Reading an antibody interface on a DUF4440 protein

An arginine on a helix of the target, touched by both antibody chains, is the landmark of this site. The target is a DUF4440 domain-containing protein from Cyclobacteriaceae, and the binder is an antibody Fv. All structures and outcomes here come from computed models of the interface, not from measurement.

Target sequence: MDDVLITTGAGTLISGKKALQDYIKRASGPKMYWIRTPEEIKVNPESKLAWETGTWKGYFEDSDKPVVGGNYSAQWTKKSGIWLIQSQLFVTLTLE

Starting design: VH: EVQLVESGGGLVQPGGSLRLSCAASGFTLGGWSIHWVRQAPGKGLEWVASIYSAGSLTYYADSVKGRFTISADTSKNTAYLQMNSLRAEDTAVYYCARSELGFPIDYWGQGTLVTVSS VL: DIQMTQSPSSLSASVGDRVTITCRASQSISNSLAWYQQKPGKAPKLLIYSTEYLESGVPSRFSGSRSGTDFTLTISSLQPEDFATYYCQQSSSRRRTFGQGTKVEIK

Predicted starting complex, target first:
Amino acid sequence: MDDVLITTGAGTLISGKKALQDYIKRASGPKMYWIRTPEEIKVNPESKLAWETGTWKGYFEDSDKPVVGGNYSAQWTKKSGIWLIQSQLFVTLTLE
Amino acid sequence: EVQLVESGGGLVQPGGSLRLSCAASGFTLGGWSIHWVRQAPGKGLEWVASIYSAGSLTYYADSVKGRFTISADTSKNTAYLQMNSLRAEDTAVYYCARSELGFPIDYWGQGTLVTVSS
Amino acid sequence: DIQMTQSPSSLSASVGDRVTITCRASQSISNSLAWYQQKPGKAPKLLIYSTEYLESGVPSRFSGSRSGTDFTLTISSLQPEDFATYYCQQSSSRRRTFGQGTKVEIK
């Protein structure tokens, strides 16, 4: 979304699609994969909004041992006719 | 204001040990990676070791593997490089540097000199 | 480990000259290459990240480009403050490695 709002696990605020694209372009580290585990999803069909919470873990491509992780929440919207993430909040927490 | 301050350098005989410290301020080590990079007098930069997200995932250059240990103490916001079995070729300025996971090194300390000589 | 072969090891140039420094990776590193500037007695400073993006506060006379595993740092019009040693670094691997450096000297 053009007005997406994201707070990274390290506390960086990313406001808008351009800022997100710039953040992605800056990324140049080793290849990683990410696993989100949703724990709760609540939908309000009248407002076309959904609330999601869960945990997340990040892994280097060739490892099954997480290097980073924590909690996340997301707000989804179906305003455009498909579900899109309007905002996401991540926090890095101690693993285990 | 972000700062990385290295300490613990000095003169040591071959075979000896030193522990370098990298005290961080202006940010919390959690979520960041710490790198040790050294520079021998008149020479280029050589990556030595990295610790990712102040965890147990550590990586070392072949030249120091088995002799050096990188660690971090998040309660003291400080990273360490334990250097054992030191050799003359380990003589260098040792820089501490940080990166956000998946990003380049964006800040370097000023370095601490380690001299290994009899 | 991924080897970074940097050339030339040194060069002499005059103020206003166009300077080109190259760095070759021993295997594909995608865009995961940064350029650092180091002046005598100082810690290195990030100039360019992800091959082509200027760090904040870096003058536009610096630029970076890539062709396959060959990476280029260009200074379009050399200034007195640009005399320094330049290093490339790959971050595609967790075992980050540097090129051997290029010293840019006044002619």

Numbering runs sequentially along each chain. Binder residues are labelled heavy-chain or light-chain, and each candidate is built on the running best, initially the starting design.

1. Q: Light-chain Ser32 and Ser50 hydrogen-bond to the target backbone, the first at Ser28, the second at Lys25 and Arg26. If light-chain Ser32Arg/Ser50Asn were built, would it be expected to outbind the running best? A: Probably not; they would be even. The new arginine bonds to the backbone of target Ala27 and Gly29, and the asparagine to that of Lys25 and Ala27. One set of polar contacts seems simply to replace another.

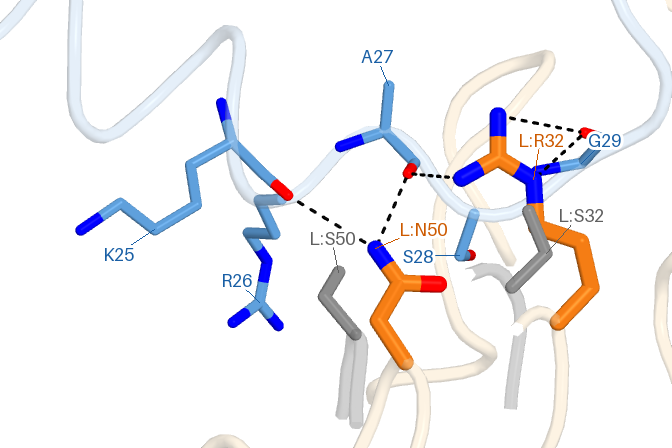
Light-chain Ser32Arg/Ser50Asn beside target Lys25 to Gly29, with old side chains gray, new ones orange and target residues blue. Throughout, dashed lines are the polar contacts of just the one model drawn; some don't hold up in repeat predictions, and the text doesn't count them.

2. Q: Heavy-chain Gly31 only grazes target Thr92. Is Gly31Ser predicted to bind better or worse than the running best? A: Neither; about the same. The serine bonds to target Thr92 and the Gly9 backbone, and rests on Ala10. These bonds may merely repay the cost of displacing water.

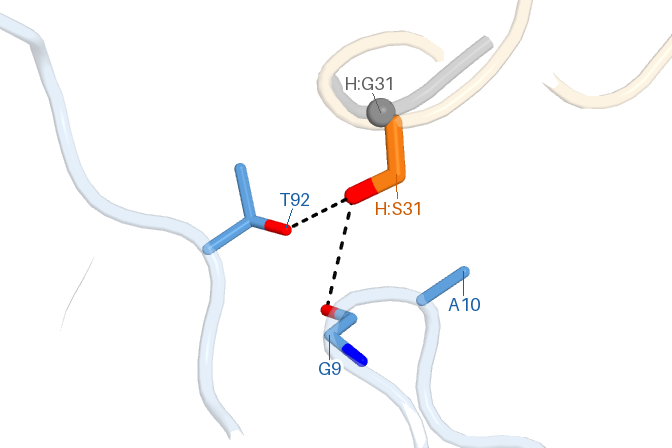
Heavy-chain Gly31Ser with target Gly9, Ala10 and Thr92.

3. Q: Heavy-chain Phe103 lies against target Tyr23, Arg26 and Ala27, while light-chain Ser50 bonds to the helix backbone. Would the model prefer heavy-chain Phe103Met with light-chain Ser50Met? A: No; neither design is predicted to bind better. The heavy-chain methionine covers the same residues as the ring, and the light-chain one trades hydrogen bonds for packing on target Ala27 and Ser28. An aromatic ring appears dispensable here.

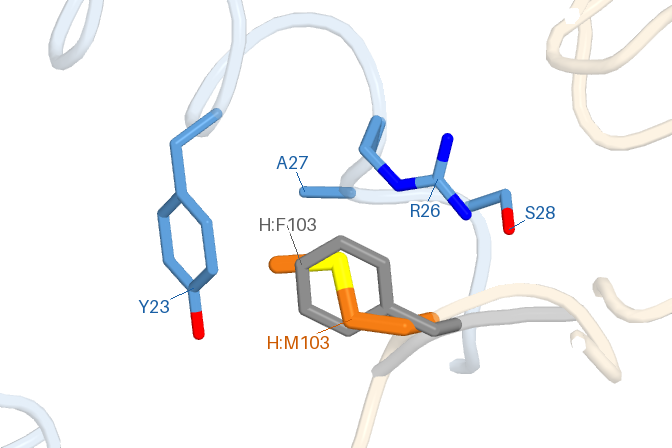
Heavy-chain Phe103Met with target Tyr23, Arg26, Ala27 and Ser28.

4. Q: Heavy-chain Gly102 pairs backbone to backbone with target Ser28 and Gly29, next to heavy-chain Phe103 on the helix. What is the predicted effect of Gly102Tyr/Phe103Val on binding? A: Negative. The model cannot place this candidate confidently, so its contacts are unknown. Tyrosine might crowd the target loop, or valine might be too short to reach the helix.

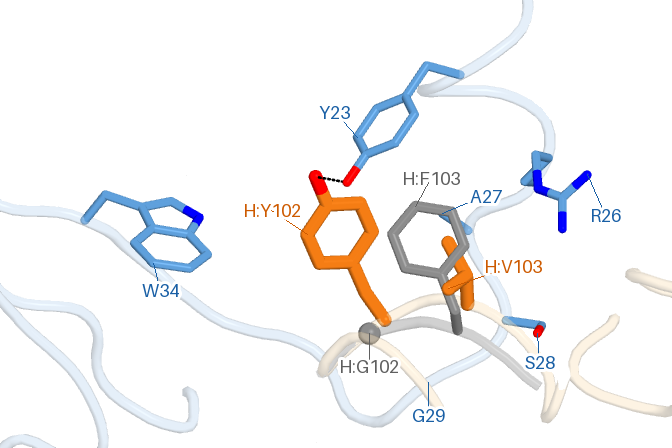
Heavy-chain Gly102Tyr/Phe103Val with target Tyr23, Arg26 to Gly29, and Trp34.

5. Q: Light-chain Tyr53 leans on target Lys25. How does predicted affinity change with Tyr53Leu? A: It holds steady. Leucine only brushes target Lys25 and Arg26, which suggests that the ring's packing contributes little.

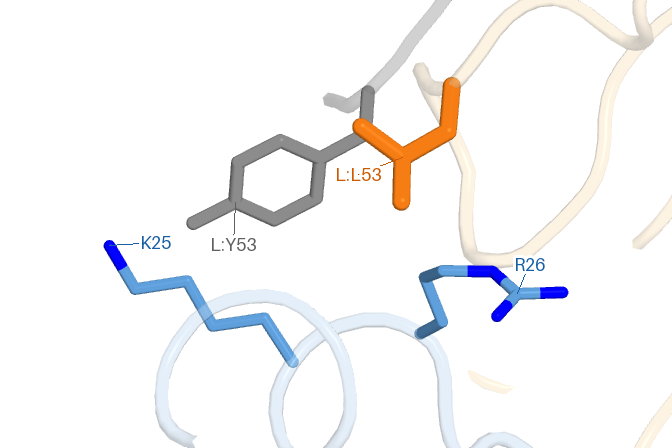
Light-chain Tyr53Leu with target Lys25 and Arg26.

6. Q: Heavy-chain Tyr52 contacts target Phe60, light-chain Ser50 bonds to the helix backbone, and light-chain Arg94 lies on target Pro30 and Phe60. Does heavy-chain Tyr52Leu with light-chain Ser50Asp/Arg94Met give better predicted affinity? A: No, poorer, and no reliable pose emerges. Disturbing two partners of target Phe60 could be costly, as could putting a negative charge near backbone carbonyls. The causes cannot be separated.

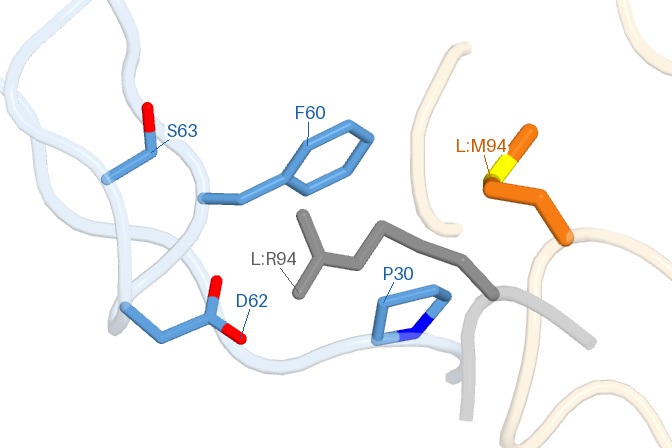
Light-chain Arg94Met with target Pro30, Phe60, Asp62 and Ser63.

7. Q: Heavy-chain Phe103 still sits against target Tyr23, Arg26 and Ala27. If Phe103His were built, would it be expected to outbind the running best? A: Most likely, yes, and it becomes the running best. Histidine touches the same residues, while heavy-chain Glu100 gains a bond to target Thr12 and heavy-chain Ser53 meets target Val68. Both additions also appeared in candidate 3 without benefit, so the contacts leave the gain unexplained. A smaller, polar ring may suit this partly polar surface.

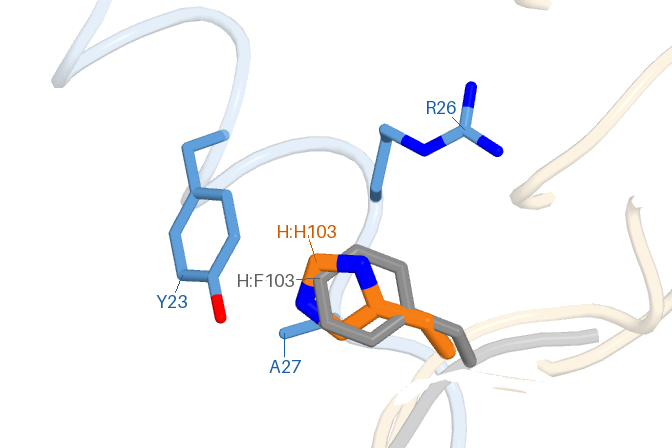
Heavy-chain Phe103His with target Tyr23, Arg26 and Ala27.

8. Q: Heavy-chain Tyr59 has no lasting contact with the target. Is Tyr59Phe predicted to bind better or worse? A: Neither; about the same. Phenylalanine makes no lasting contact either, so the hydroxyl apparently has no job in this pose.

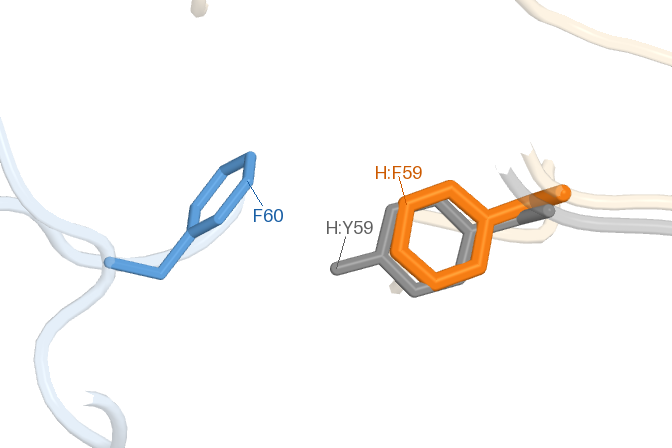
Heavy-chain Tyr59Phe with target Phe60.

9. Q: Light-chain Ser93 just skims target Pro30. Would the model prefer Ser93Asn for engaging the target? A: No; it predicts a tie. Asparagine skims the same proline, whose side chain offers an amide no hydrogen-bonding partner.

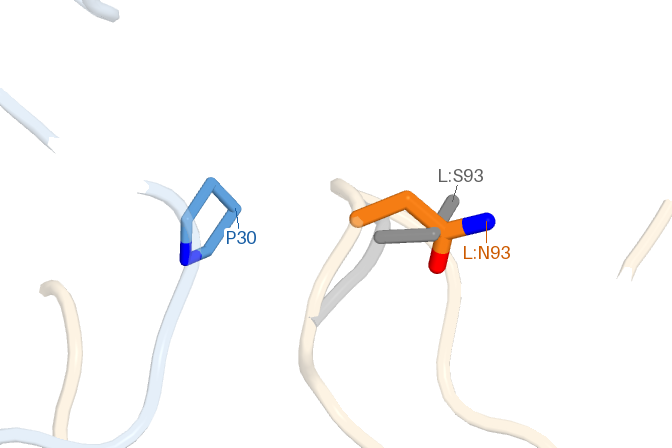
Light-chain Ser93Asn with target Pro30.

10. Q: Heavy-chain Gly30 hardly reaches target Gly9, Ala10 and Thr92, and heavy-chain Gly102 bonds to the backbone of target Ser28 and Gly29. What is the predicted effect of Gly30Leu/Gly102Pro? A: Positive, and both replacements carry forward. Leucine settles on target Thr92, Leu93 and Thr94. Proline keeps the backbone pairing and adds packing on target Ala27 and Met32. Heavy-chain His103 now bonds to the backbone of target Tyr23, although heavy-chain Glu100 loses its bonds to target Thr8 and Thr12. Added nonpolar contact and a stiffer CDR-H3 loop are plausible reasons, but neither replacement is tested alone.

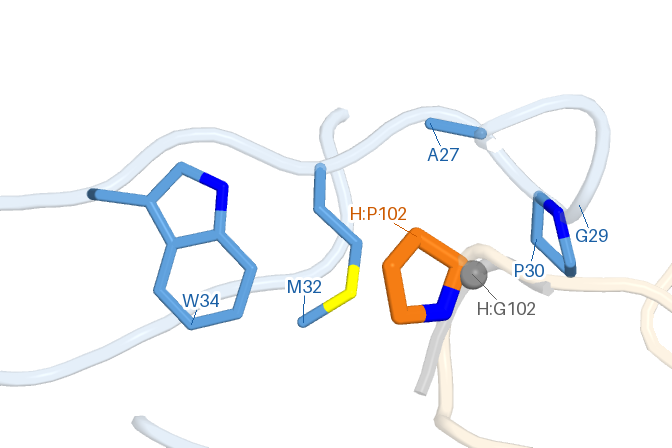
Heavy-chain Gly102Pro with target Ala27, Gly29, Pro30, Met32 and Trp34.

11. Q: Heavy-chain Leu30 covers target Thr92 to Thr94, heavy-chain Ser53 rests on target Val67 and bonds to its backbone, and light-chain Ser93 skims target Pro30. How does predicted affinity change with heavy-chain Leu30Gly/Ser53Gly and light-chain Ser93Asn? A: It falls. Both glycines all but lose touch with the target, while the asparagine still skims Pro30. Since light-chain Ser93Asn was neutral earlier, the missing heavy-chain side chains are the likelier cause.

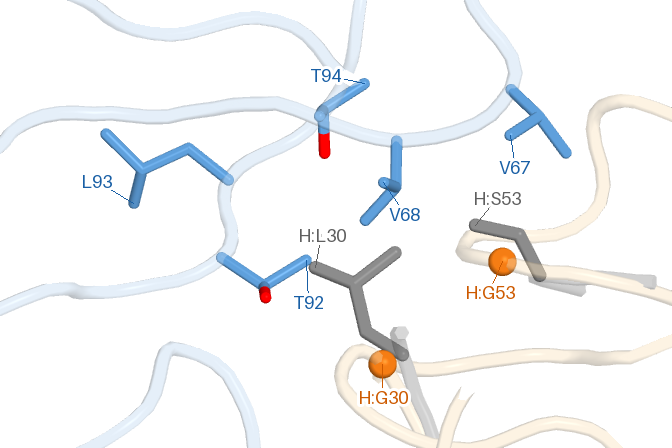
Heavy-chain Leu30Gly/Ser53Gly with target Val67, Val68 and Thr92 to Thr94.

12. Q: Heavy-chain Leu57 nestles against target Phe60 and Val67. Does Leu57Arg give better predicted affinity? A: No, about equal, so leucine stays. Arginine's hydrocarbon stem preserves that packing, and it adds bonds to target Ser63 and the Lys65 backbone. Heavy-chain Pro102 loses target Met32, however, so gains and losses may cancel.

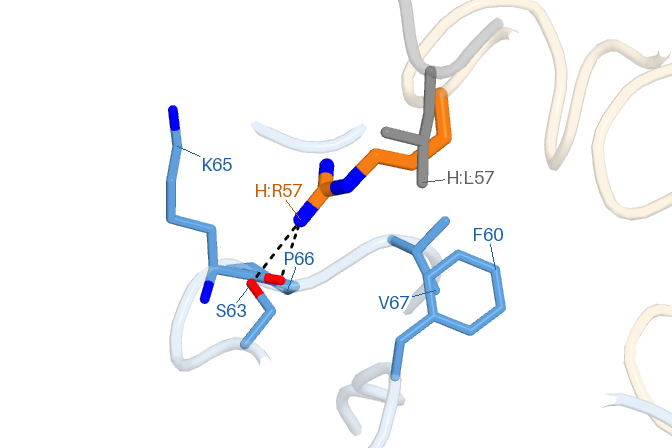
Heavy-chain Leu57Arg with target Phe60, Ser63 and Lys65 to Val67.

13. Q: Heavy-chain Ser53 holds target Val67, heavy-chain Leu101 contacts target Met32, Val67 and Val68, and light-chain Ser91 bonds to the backbone of target Ser28. If heavy-chain Ser53Thr/Leu101Met with light-chain Ser91Asp were built, would it be expected to outbind the running best? A: Probably not; it would fall short. Methionine adds target Phe60 and aspartate bonds to target Ser28 and Gly29, but threonine loses its hold. Heavy-chain Pro102 and His103 also lose their bonds to target Gly29 and Tyr23, respectively. The new contacts may come at the price of a well-seated CDR-H3.

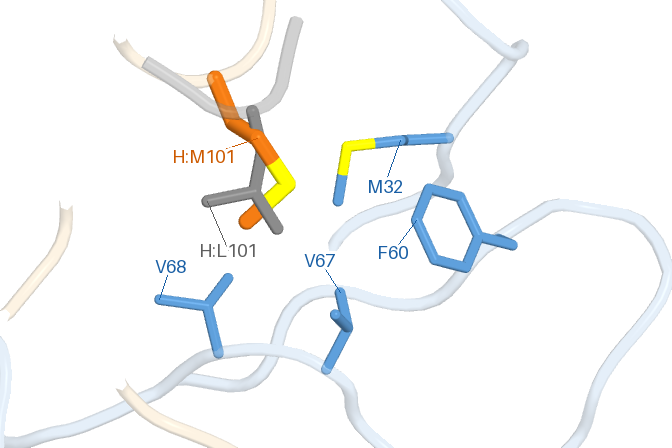
Heavy-chain Leu101Met with target Met32, Phe60, Val67 and Val68.

14. Q: Heavy-chain Pro102 touches target Ala27 and Met32 and pairs with Ser28 and Gly29, while heavy-chain His103 engages target Tyr23, Arg26 and Ala27. Is Pro102Gly/His103Arg predicted to bind better or worse? A: Worse. Glycine keeps only the bond to target Ser28, arginine touches only target Tyr23, and heavy-chain Glu100 loses its bond to that tyrosine. A looser loop could be responsible, as could a positive charge near target Arg26.

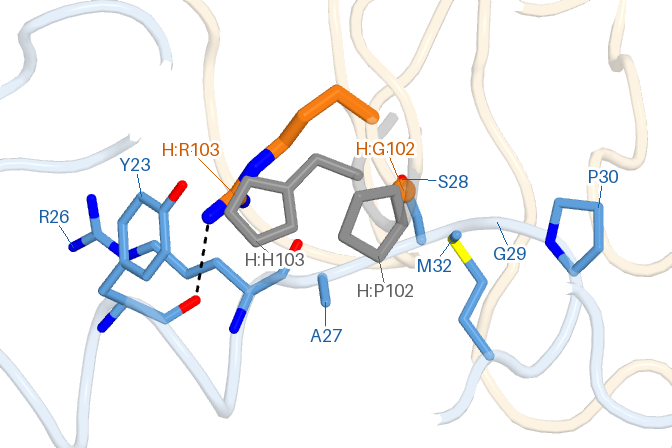
Heavy-chain Pro102Gly/His103Arg with target Tyr23, Arg26 to Pro30, and Met32.

15. Q: Heavy-chain His103 lies against target Arg26 and bonds to the Tyr23 backbone, and light-chain Glu55 forms a salt bridge with that arginine. Would the model prefer heavy-chain His103Ile with light-chain Glu55Asp? A: No; the running best is predicted to bind far better. Isoleucine scarcely meets the helix, and its side chain cannot hydrogen-bond. Aspartate keeps the charge but loses the bridge, presumably because it is shorter. Target Arg26 thus loses two partners at once.

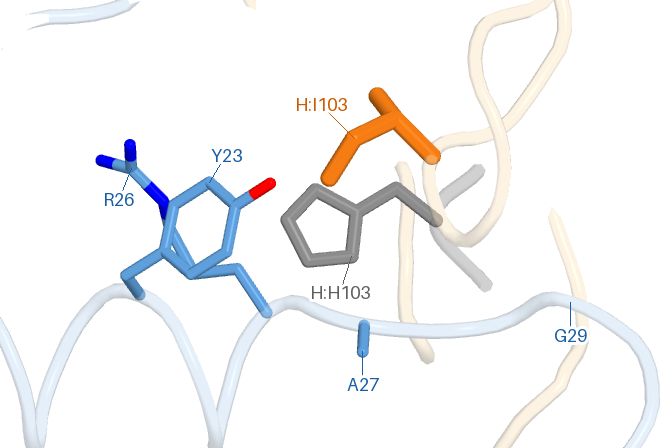
Heavy-chain His103Ile with target Tyr23, Arg26, Ala27 and Gly29.

16. Q: Heavy-chain His103 grips the target helix, while heavy-chain Asp106 only brushes target Arg26. What is the predicted effect of His103Tyr/Asp106Tyr? A: Negative, strongly so. The first tyrosine reproduces the histidine's contacts, and the second makes no lasting one. Heavy-chain Trp32 and Ser53 let go of target Ala10 and Val67, respectively. Local contacts hardly explain so large a drop; the aspartate may support the loop's shape or help balance the charge of target Arg26.

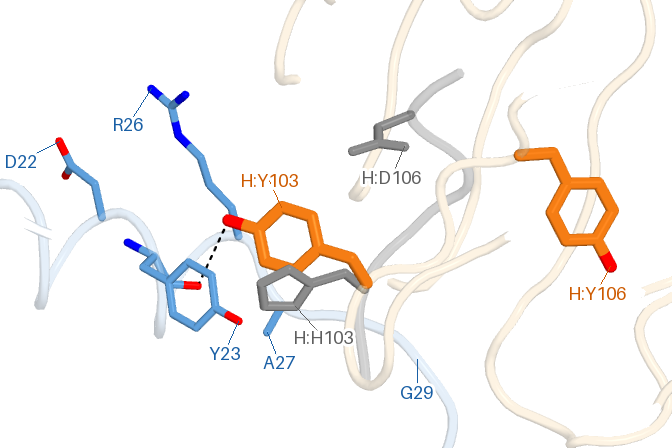
Heavy-chain His103Tyr/Asp106Tyr with target Asp22, Tyr23, Arg26, Ala27 and Gly29.

17. Q: Light-chain Ser50 bonds to target Ser28 and the Lys25 backbone, and light-chain Ser93 skims target Pro30. How does predicted affinity change with Ser50Arg/Ser93Thr? A: It falls. Threonine behaves much like the serine. Arginine keeps the bond to target Lys25 but merely leans on Ser28, and light-chain Ser32 stops packing there. Asparagine and methionine were tolerated at light-chain position 50 in earlier pairs, so positive charge beside target Lys25 and Arg26 is a likelier culprit than bulk alone.

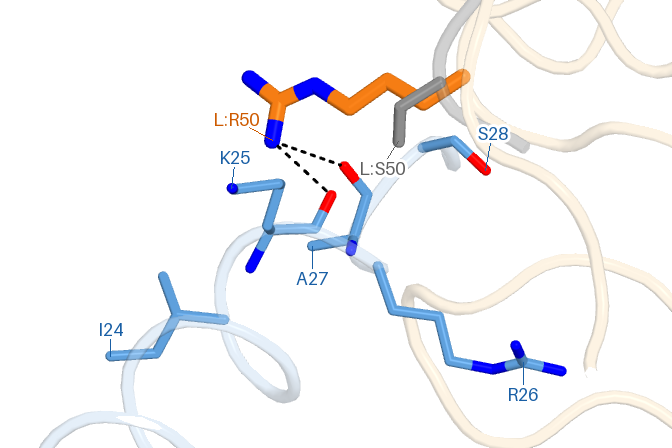
Light-chain Ser50Arg with target Ile24 to Ser28.

18. Q: Heavy-chain Ala54 and Ser56 have no lasting target contact, while heavy-chain Leu57 rests on target Phe60 and Val67. Does Ala54Ser/Ser56His/Leu57Arg give better predicted affinity? A: Yes, better, and all three replacements are kept. Serine packs against target Val68 and bonds to the backbone of Gly69, Leu93 and Leu95. Histidine also bonds to the backbone of target Leu95, and arginine to that of Lys65 while still touching Val67. Heavy-chain Gly55 now pairs with target Val67 as heavy-chain Ser53 releases it. Leu57Arg alone was neutral, so the gain probably needs one or both of its companions, which seem to reseat CDR-H2 along the target backbone.

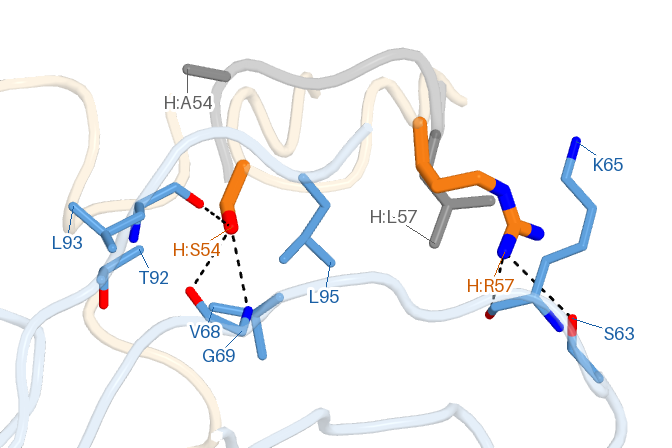
Heavy-chain Ala54Ser and Leu57Arg, with the old binder laid onto the new pose, beside target Ser63, Lys65, Val68, Gly69, Thr92, Leu93 and Leu95.

Candidate 18 is the overall best, with a confidently modelled interface and far better predicted binding than the start. It carries heavy-chain Gly30Leu/Ala54Ser/Ser56His/Leu57Arg/Gly102Pro/Phe103His and the original light chain.

Final design: VH: EVQLVESGGGLVQPGGSLRLSCAASGFTLLGWSIHWVRQAPGKGLEWVASIYSSGHRTYYADSVKGRFTISADTSKNTAYLQMNSLRAEDTAVYYCARSELPHPIDYWGQGTLVTVSS VL: DIQMTQSPSSLSASVGDRVTITCRASQSISNSLAWYQQKPGKAPKLLIYSTEYLESGVPSRFSGSRSGTDFTLTISSLQPEDFATYYCQQSSSRRRTFGQGTKVEIK

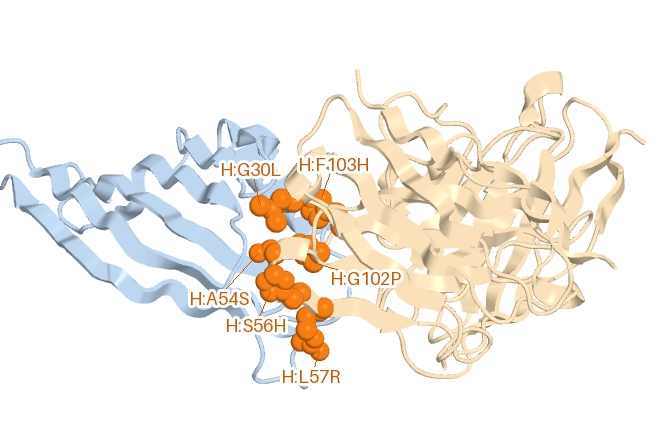
The whole final complex, with the target pale blue, the binder pale orange and side chains that differ from the start as orange spheres.

What does this target want from a binder? At its Tyr23, Arg26 and Ala27, the predictions favor a compact polar ring, histidine at heavy-chain 103, the only replacement to help on its own. Around it, they favor keeping heavy-chain Glu100 bonded to target Tyr23 and light-chain Glu55 reaching target Arg26. The target loop at Ser28 and Gly29 is well met by proline at heavy-chain 102 and serines at light-chain 32 and 91.

Across the site, the predictions favor nonpolar packing from heavy-chain Leu30 on target Thr92 and Leu93, and from heavy-chain Tyr52 and Leu101 on target Phe60 and Val67. They also favor heavy-chain Ser54, His56 and Arg57 together, bonding to exposed target backbone. Light-chain 53 and 93 and heavy-chain 31 and 59 tolerate the single changes tried.

The predictions disfavor candidates that crowd or loosen CDR-H3, replace heavy-chain Asp106, shorten light-chain Glu55 or put a charge at light-chain 50, though each warning comes from combined replacements. Extra hydrogen bonds alone often leave predicted affinity unchanged.